Target, a DUF86 domain-containing protein from a Thermoprotei archaeon: MKLNWKEIKKLCIIRLKHLLNLLEKYGYSCKLTINDIEIWFSAPTFYPNIIPDVELDALLLHEIIELCEIKKMKIPLTHDIFIKYSNEVELAHAISLRIQLPIAMDFKWKKFIRTYAKLIREYLNEDLPEHIRNTYRKILNEYQEALKLIS

Starting design, a 90-residue minibinder: MFRKFFLRMLKRGGREEAFEKLLDGVRSLDPDEADYAAEQLSNMLGIVKIVPDEEDKEIFKRYARRLYEVIKEYFPDFKDPEIERQVASL

A model of the two together, with the target as the first chain:
């Protein structure tokens, strides 16, 4: 089944309470409103036609944690957030990958872990600031080790 | 990481290649997938409105026009009055 980002937004709203409860079980507290999700998915950012073919809740949880981190940084949720705060969004993305990994391991979300390891490897081919490169090298190692442990 | 493509579009080096890949993606859609193409054009139109640099704004306007032309070619029955209005006002 092929999903678009409009459908992913709807699914995040429908499953918000379940995903936040799941995060609480792992010691991660976050407060989000439906309006927060509406803004997050309406801000212009998405140019790939392809949503990763991974476990659905893994994809939704990734976006929820990323948004939670943005709110914890006190970054305003504005329509131009991905242009104006691209560095902070990059950091939130990296933190989300690290927070999510233990959950993904417990749920055996192999597609998610394999796919995002591949995406991280591809991202490391870009011209990145050294501290960003070092962060993603560490995350890649964590994801590769996770795949070994759950295989 | 879904923002890798977006970040390449914001960087002045390599954005034309990234945009051509976006166009190739639209050309590869099935005939019943016009909504995916419309989503990409809507995002591009949104970027035109919010980029602060006037040179970048003009470049993204040209990209939006090119994307619209590809959509009309590959989805000739495509109708979205709001998108049509926005493209006409570029």
């Amino acid at each position: 089944m092929k999903l678009n980002w409009k459908e992913i937004k709807k699914l995040c709203i429908i499953r918000l309470k379940h995903l936040l409860n799941l995060l609480e079980k792992y010691g991660y507290s976050c407060k989000l409103t439906i309006n927060d999700i509406e803004i997050w998915f309406s801000a212009p950012t998405f140019y790939p036609n392809i949503i990763p073919d991974v476990e659905l809740d893994a994809l939704l949880l990734h976006e929820i944690i990323e948004l939670c981190e943005i709110k914890k940084m006190k970054i305003p949720l504005t329509h131009d957030i991905f242009i104006k705060y691209s560095n902070e969004v990059e950091l939130a993305h990296a933190i989300s990958l690290r927070i999510q990994l233990p959950i993904a391991m417990d749920f055996k979300w192999k597609k998610f872990i394999r796919t995002y390891a591949k995406l991280i490897r591809e991202y490391l081919n870009e011209d990145l600031p050294e501290h960003i490169r070092n962060t993603y090298r560490k995350i890649l190692n964590e994801y590769q080790e996770a795949l070994k442990l759950i295989s | 990481m879904f923002r890798k493509f977006f970040l390449r579009m914001l960087k002045r080096g390599g954005r034309e290649e990234a945009f051509e890949k976006l166009l190739d993606g639209v050309r590869s859609l099935d005939p019943d997938e016009a909504d995916y193409a419309a989503e990409q054009l809507s995002n591009m139109l949104g970027i035109v409105k919010i980029v602060p640099d006037e040179e970048d704004k003009e470049i993204f306007k040209r990209y939006a026009r090119r994307l619209y032309e590809v959509i009309k070619e590959y989805f000739p029955d495509f109708k979205d009055p709001e998108i049509e209005r926005q493209v006409a006002s570029l």

The binder's N-terminus and first helix lie against a partly aromatic site that includes target P48, F82 and Y123. Its third helix runs from the target's N-terminus past Y47 to I83. All structures and binding outcomes here are computed, and none has been measured. Each variant is compared with the working design, the best one so far.

Problem. Is the variant with L to R at position 7 predicted to bind better, worse or the same?

Solution. Better. In the first helix, leucine only grazes target E90 and Y123, whereas arginine rests against target Y123 and L128. Its length and charged tip probably suit this mixed acidic and hydrophobic surface. This becomes the working design.

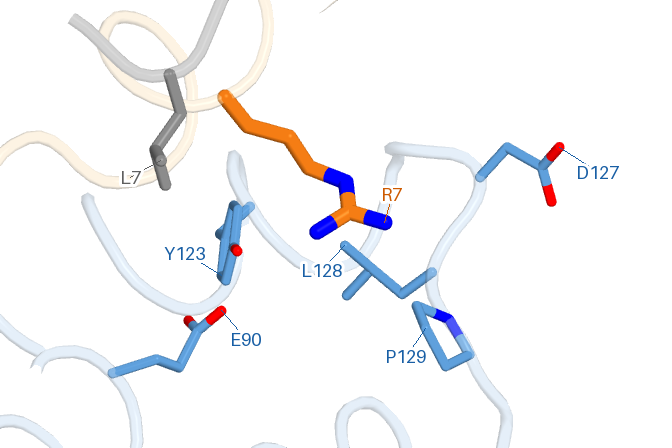
L to R at position 7, with the old side chain gray, the new one orange, and target residues including E90, Y123 and L128 blue. Dashes in these pictures mark polar contacts in a single prediction; only those that persist from model to model count as bonds in the text.

Problem. Does the model favor R to Q at position 7?

Solution. No, predicted binding is far worse. Glutamine gives up target Y123 and L128 and merely brushes S86 and E90. Polarity without arginine's reach and charge seems insufficient.

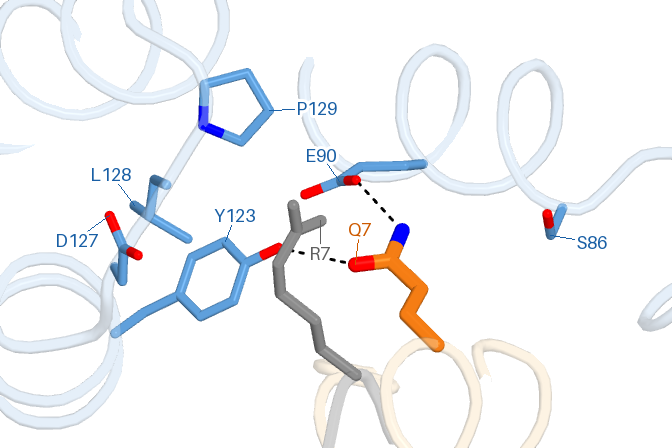
R to Q at position 7, near target S86, E90, Y123 and L128.

Problem. Does I to Y at position 50 hurt predicted binding?

Solution. Yes, badly. Both side chains touch target P44, D80 and I83 from the third helix, so the local contacts do not explain the loss. The larger ring may fit awkwardly and shift the helix, since binder Y36 loses target L3.

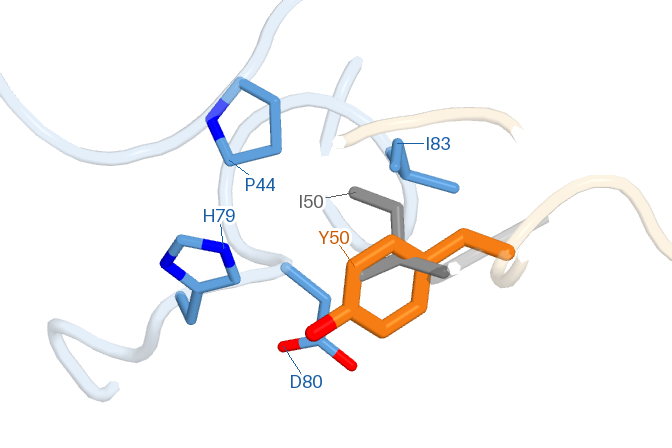
I to Y at position 50, near target P44, D80 and I83.

Problem. Is L to T at position 29 a predicted gain or loss?

Solution. Seemingly a loss. Neither residue in this loop holds a steady contact with the target, but binder Y36 trades target L3 for N49. Leucine may support the binder's own shape better than a small polar residue does.

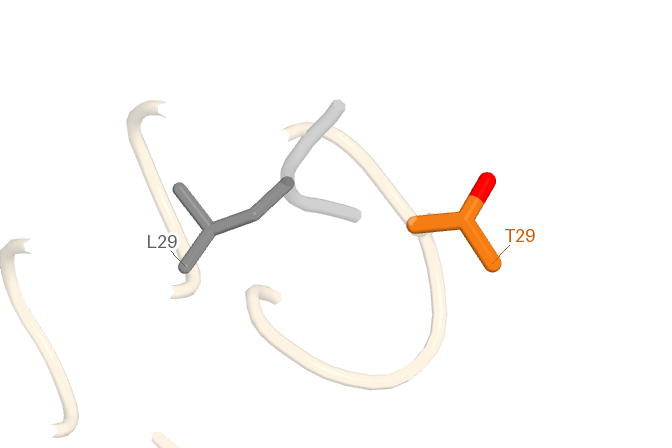
L to T at position 29, with the old binder laid onto the new pose and no target residue near enough to draw.

Problem. What is the call on M to Q at position 1: keep, cut or indifferent?

Solution. Cut; predicted binding falls sharply. The terminal methionine touches target W5, and its backbone hydrogen-bonds to target H93. With glutamine, the model cannot place the binder reliably. A polar amide may be a poor substitute for a hydrophobic chain in these aromatic surroundings.

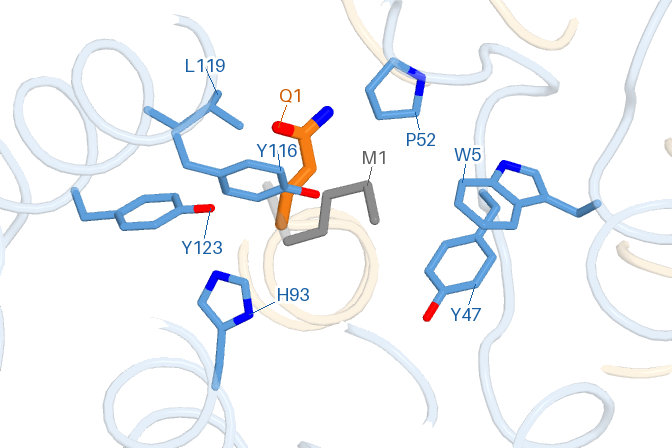
M to Q at position 1, near target W5, Y47 and H93.

Problem. Does E to D at position 33 leave predicted binding better, worse or the same?

Solution. Worse. This loop glutamate forms a salt bridge with target K2. Aspartate still touches the lysine but loses the bridge, probably because it is one carbon shorter.

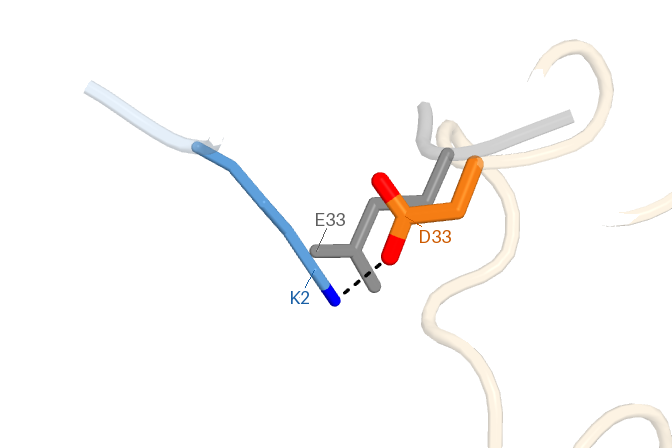
E to D at position 33, beside target K2.

Problem. Is the binder expected to bind better with I to F at position 50?

Solution. No, far worse. Isoleucine sits against target P44, D80 and I83, while phenylalanine yields no trustworthy model of the complex. As tyrosine also fares badly, the trouble is probably the ring rather than the hydroxyl.

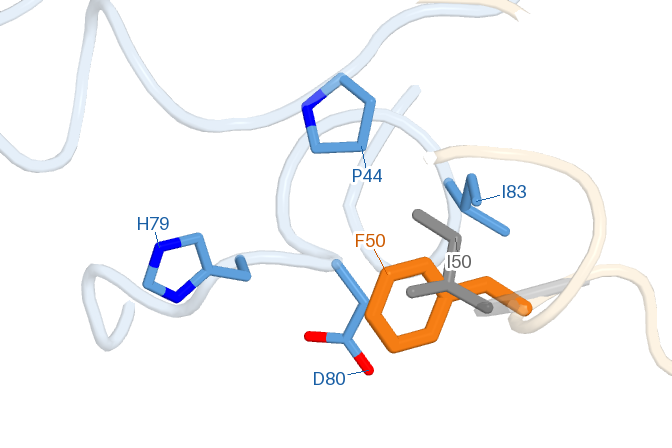
I to F at position 50, near target P44, D80 and I83.

Problem. Does A in place of L at position 29 hurt modelled binding?

Solution. Yes, severely, and the binder's placement becomes uncertain. Leucine has no lasting target contact to lose. Together with the threonine result, this suggests that its hydrophobic bulk matters within the binder.

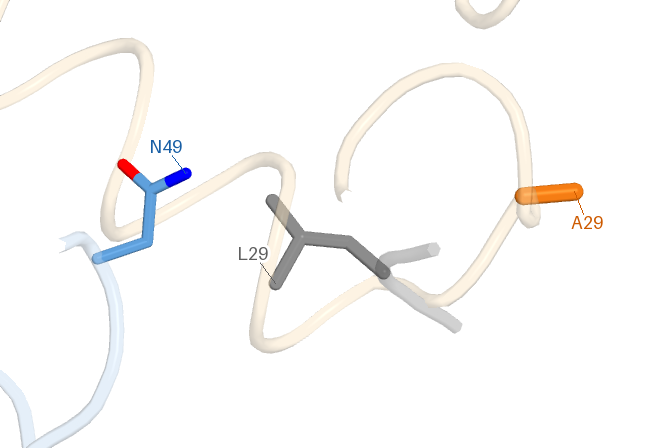
L to A at position 29, with the variant laid onto the earlier pose near target N49.

Problem. Would M to P at position 1 be a gain or a loss for computed binding?

Solution. Seemingly a large loss. No dependable arrangement replaces the one in which methionine meets target W5 and H93. Proline is short and rigid and glutamine is polar, so this spot may need length and hydrophobicity together.

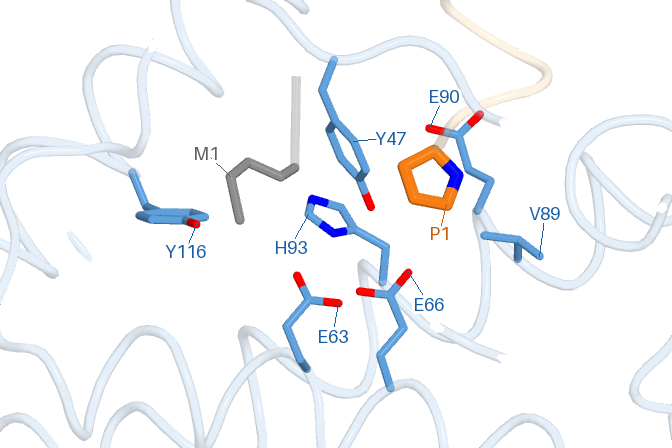
M to P at position 1, with the variant laid onto the earlier pose near target Y47, E66 and H93.

Problem. Should K to L at position 4 be kept, cut or treated with indifference?

Solution. Cut; predicted binding worsens. Lysine in the first helix forms a salt bridge with target E126, whereas leucine leans on target Y123. In this design, the hydrophobic contact apparently does not repay the lost charge pair.

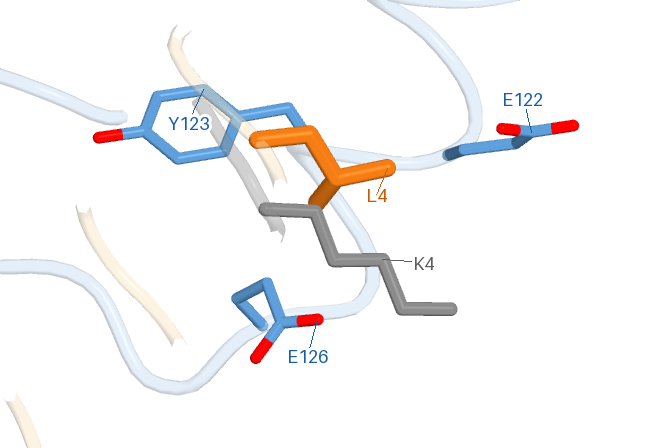
K to L at position 4, near target Y123 and E126.

Problem. Is the variant with L to K at position 10 better, worse or the same in the model?

Solution. Worse. Lysine retains leucine's contact with target F46 and adds a hydrogen bond to target S86. Placing a charge by this hydrophobic patch may cost more than the bond returns.

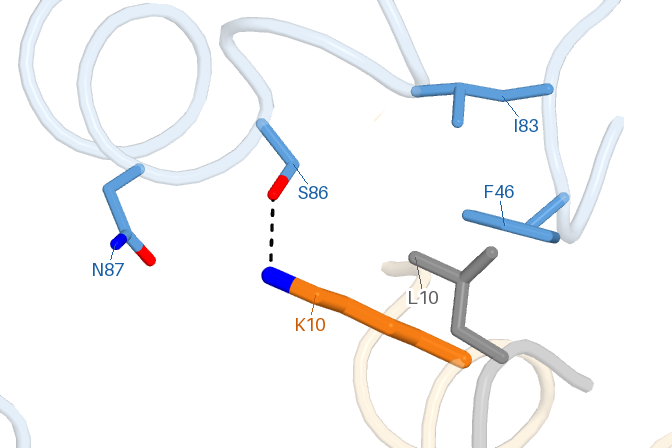
L to K at position 10, near target F46, I83 and S86.

Problem. Does F to L at position 6 improve predicted binding?

Solution. Yes, it is better. Leucine keeps phenylalanine's contacts with target F46 and F82 and drops the one with S86. Meanwhile binder R3 reaches target V89, and binder L10 moves from target F46 to I83. The smaller side chain may let the first helix settle more comfortably. The mutation joins R7 in the working design.

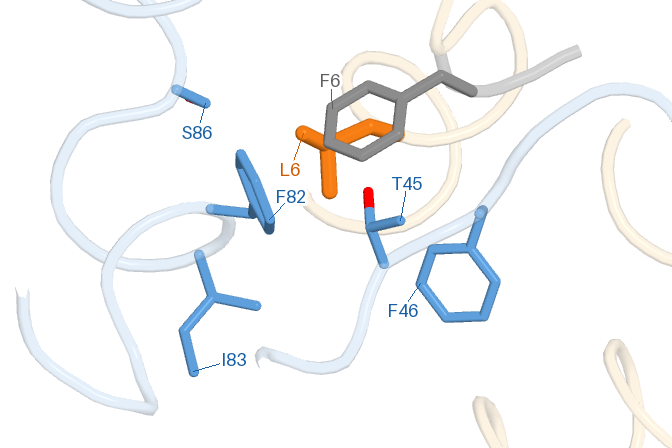
F to L at position 6, near target F46, F82 and S86.

Problem. Does Q to N at position 40 hurt expected binding?

Solution. No, it is essentially unchanged. From the third helix, glutamine hydrogen-bonds to the backbone of target Y47, while asparagine bonds to target N49. Either amide seems able to find a partner on this loop. Q40 stays.

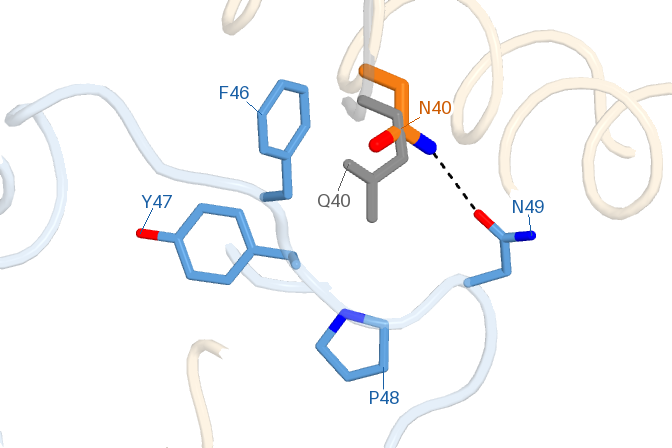
Q to N at position 40, near target Y47 and N49.

Problem. Is F to L at position 5 a modelled gain or loss?

Solution. Seemingly a gain. Both residues touch target F46, so that contact alone does not explain it. Elsewhere, binder R7 gains target E90, S28 hydrogen-bonds to target N49, and N43 meets target F46, though some other contacts lapse. Less bulk may let the binder close around the target's loop. The working design now carries L5, L6 and R7.

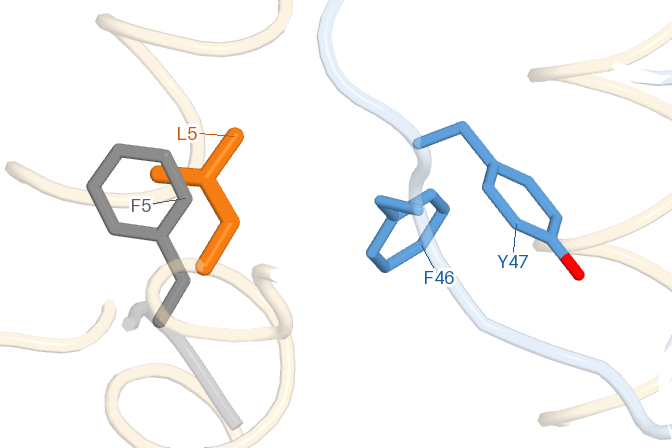
F to L at position 5, near target F46 and Y47.

Problem. For L to R at position 6, is the call keep, cut or indifferent?

Solution. Cut; predicted binding is far worse. Leucine nestles against target T45, F46 and F82. Arginine hydrogen-bonds to T45 and still touches both rings, but binder R3 loses target T45 and F82. A long, charged side chain probably crowds a spot suited to a compact hydrophobe.

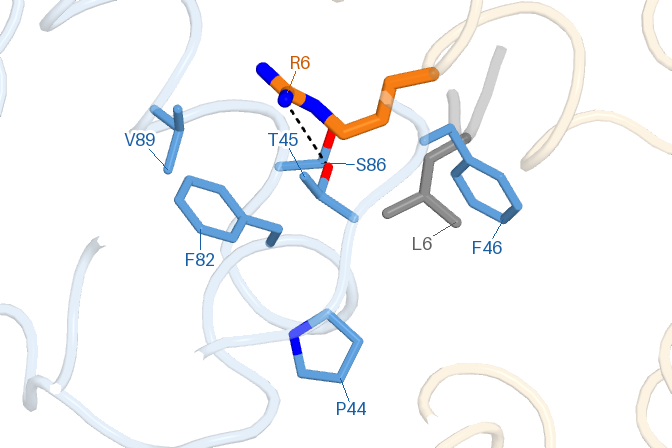
L to R at position 6, near target T45, F46 and F82.

Problem. On the current working design, is K to L at position 4 predicted to be better, worse or the same?

Solution. About the same. Lysine now touches target E126 without a salt bridge, and leucine touches both E126 and Y123. Having no bridge to lose may be why the mutation no longer carries a penalty. K4 stays.

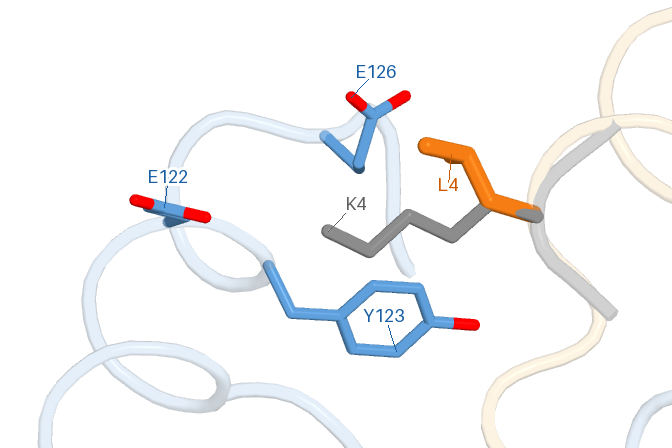
K to L at position 4 in the current working design, near target Y123 and E126.

Problem. Does the binder bind better in the model with L to Y at position 5?

Solution. No, far worse. Tyrosine, like leucine, touches target F46, but binder R7 loses target E90 and S28 loses its bond to target N49. Those contacts arrive when leucine replaces phenylalanine, which suggests that a ring here disturbs the wider fit.

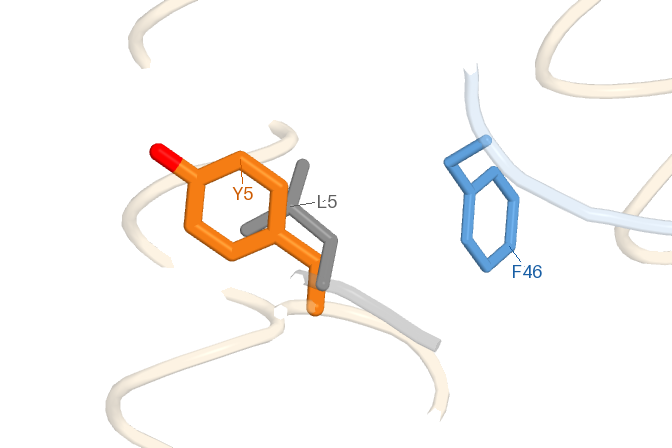
L to Y at position 5, beside target F46.

Problem. Does L to N at position 22 hurt predicted binding?

Solution. Yes, it hurts. Leucine in the second helix lies against target F46, whereas asparagine makes no steady target contact. A small amide is probably a poor cover for that hydrophobic ring.

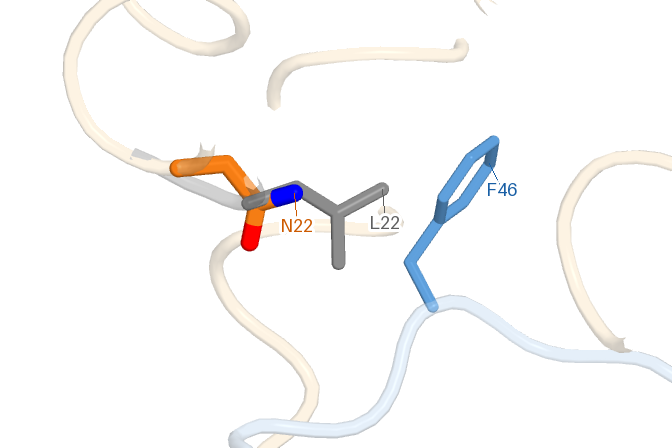
L to N at position 22, beside target F46.

The best design overall combines F to L at positions 5 and 6 with L to R at position 7. Its interface is modelled with confidence, and it is predicted to bind far better than the starting design.

Final design: MFRKLLRRMLKRGGREEAFEKLLDGVRSLDPDEADYAAEQLSNMLGIVKIVPDEEDKEIFKRYARRLYEVIKEYFPDFKDPEIERQVASL

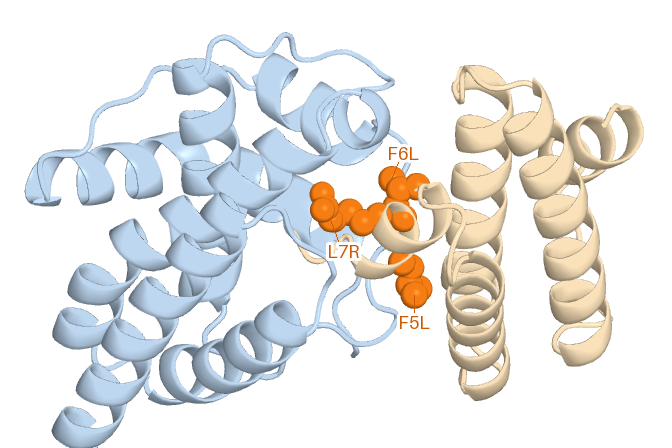
The final complex, with the target pale blue, the binder pale orange, and the side chains that differ from the start as orange spheres.

The predictions favor a binder that surrounds target F46 with nonaromatic, hydrophobic side chains. Binder L5, L6, M9, L22, M44 and I47 do this in the final model, while L10 and I50 cover target I83. Leucine is preferred to a ring at positions 5 and 6, and isoleucine to a ring at position 50. Methionine is favored at position 1, beside target W5, and leucine at position 29, even without a steady target contact.

Around this core, the models favor long side chains for charged contacts. Binder R7 ends up hydrogen-bonded to target S86 and N87 and touching E90, and binder E33 pairs with target K2. Position 40 accepts either amide, and position 4 tolerates leucine where lysine makes no salt bridge. The predictions argue against charges at positions 6 and 10, smaller or polar replacements at 1, 22 and 29, and shorter side chains at 7 and 33. A new hydrogen bond is not enough to justify putting a charge into the hydrophobic patch.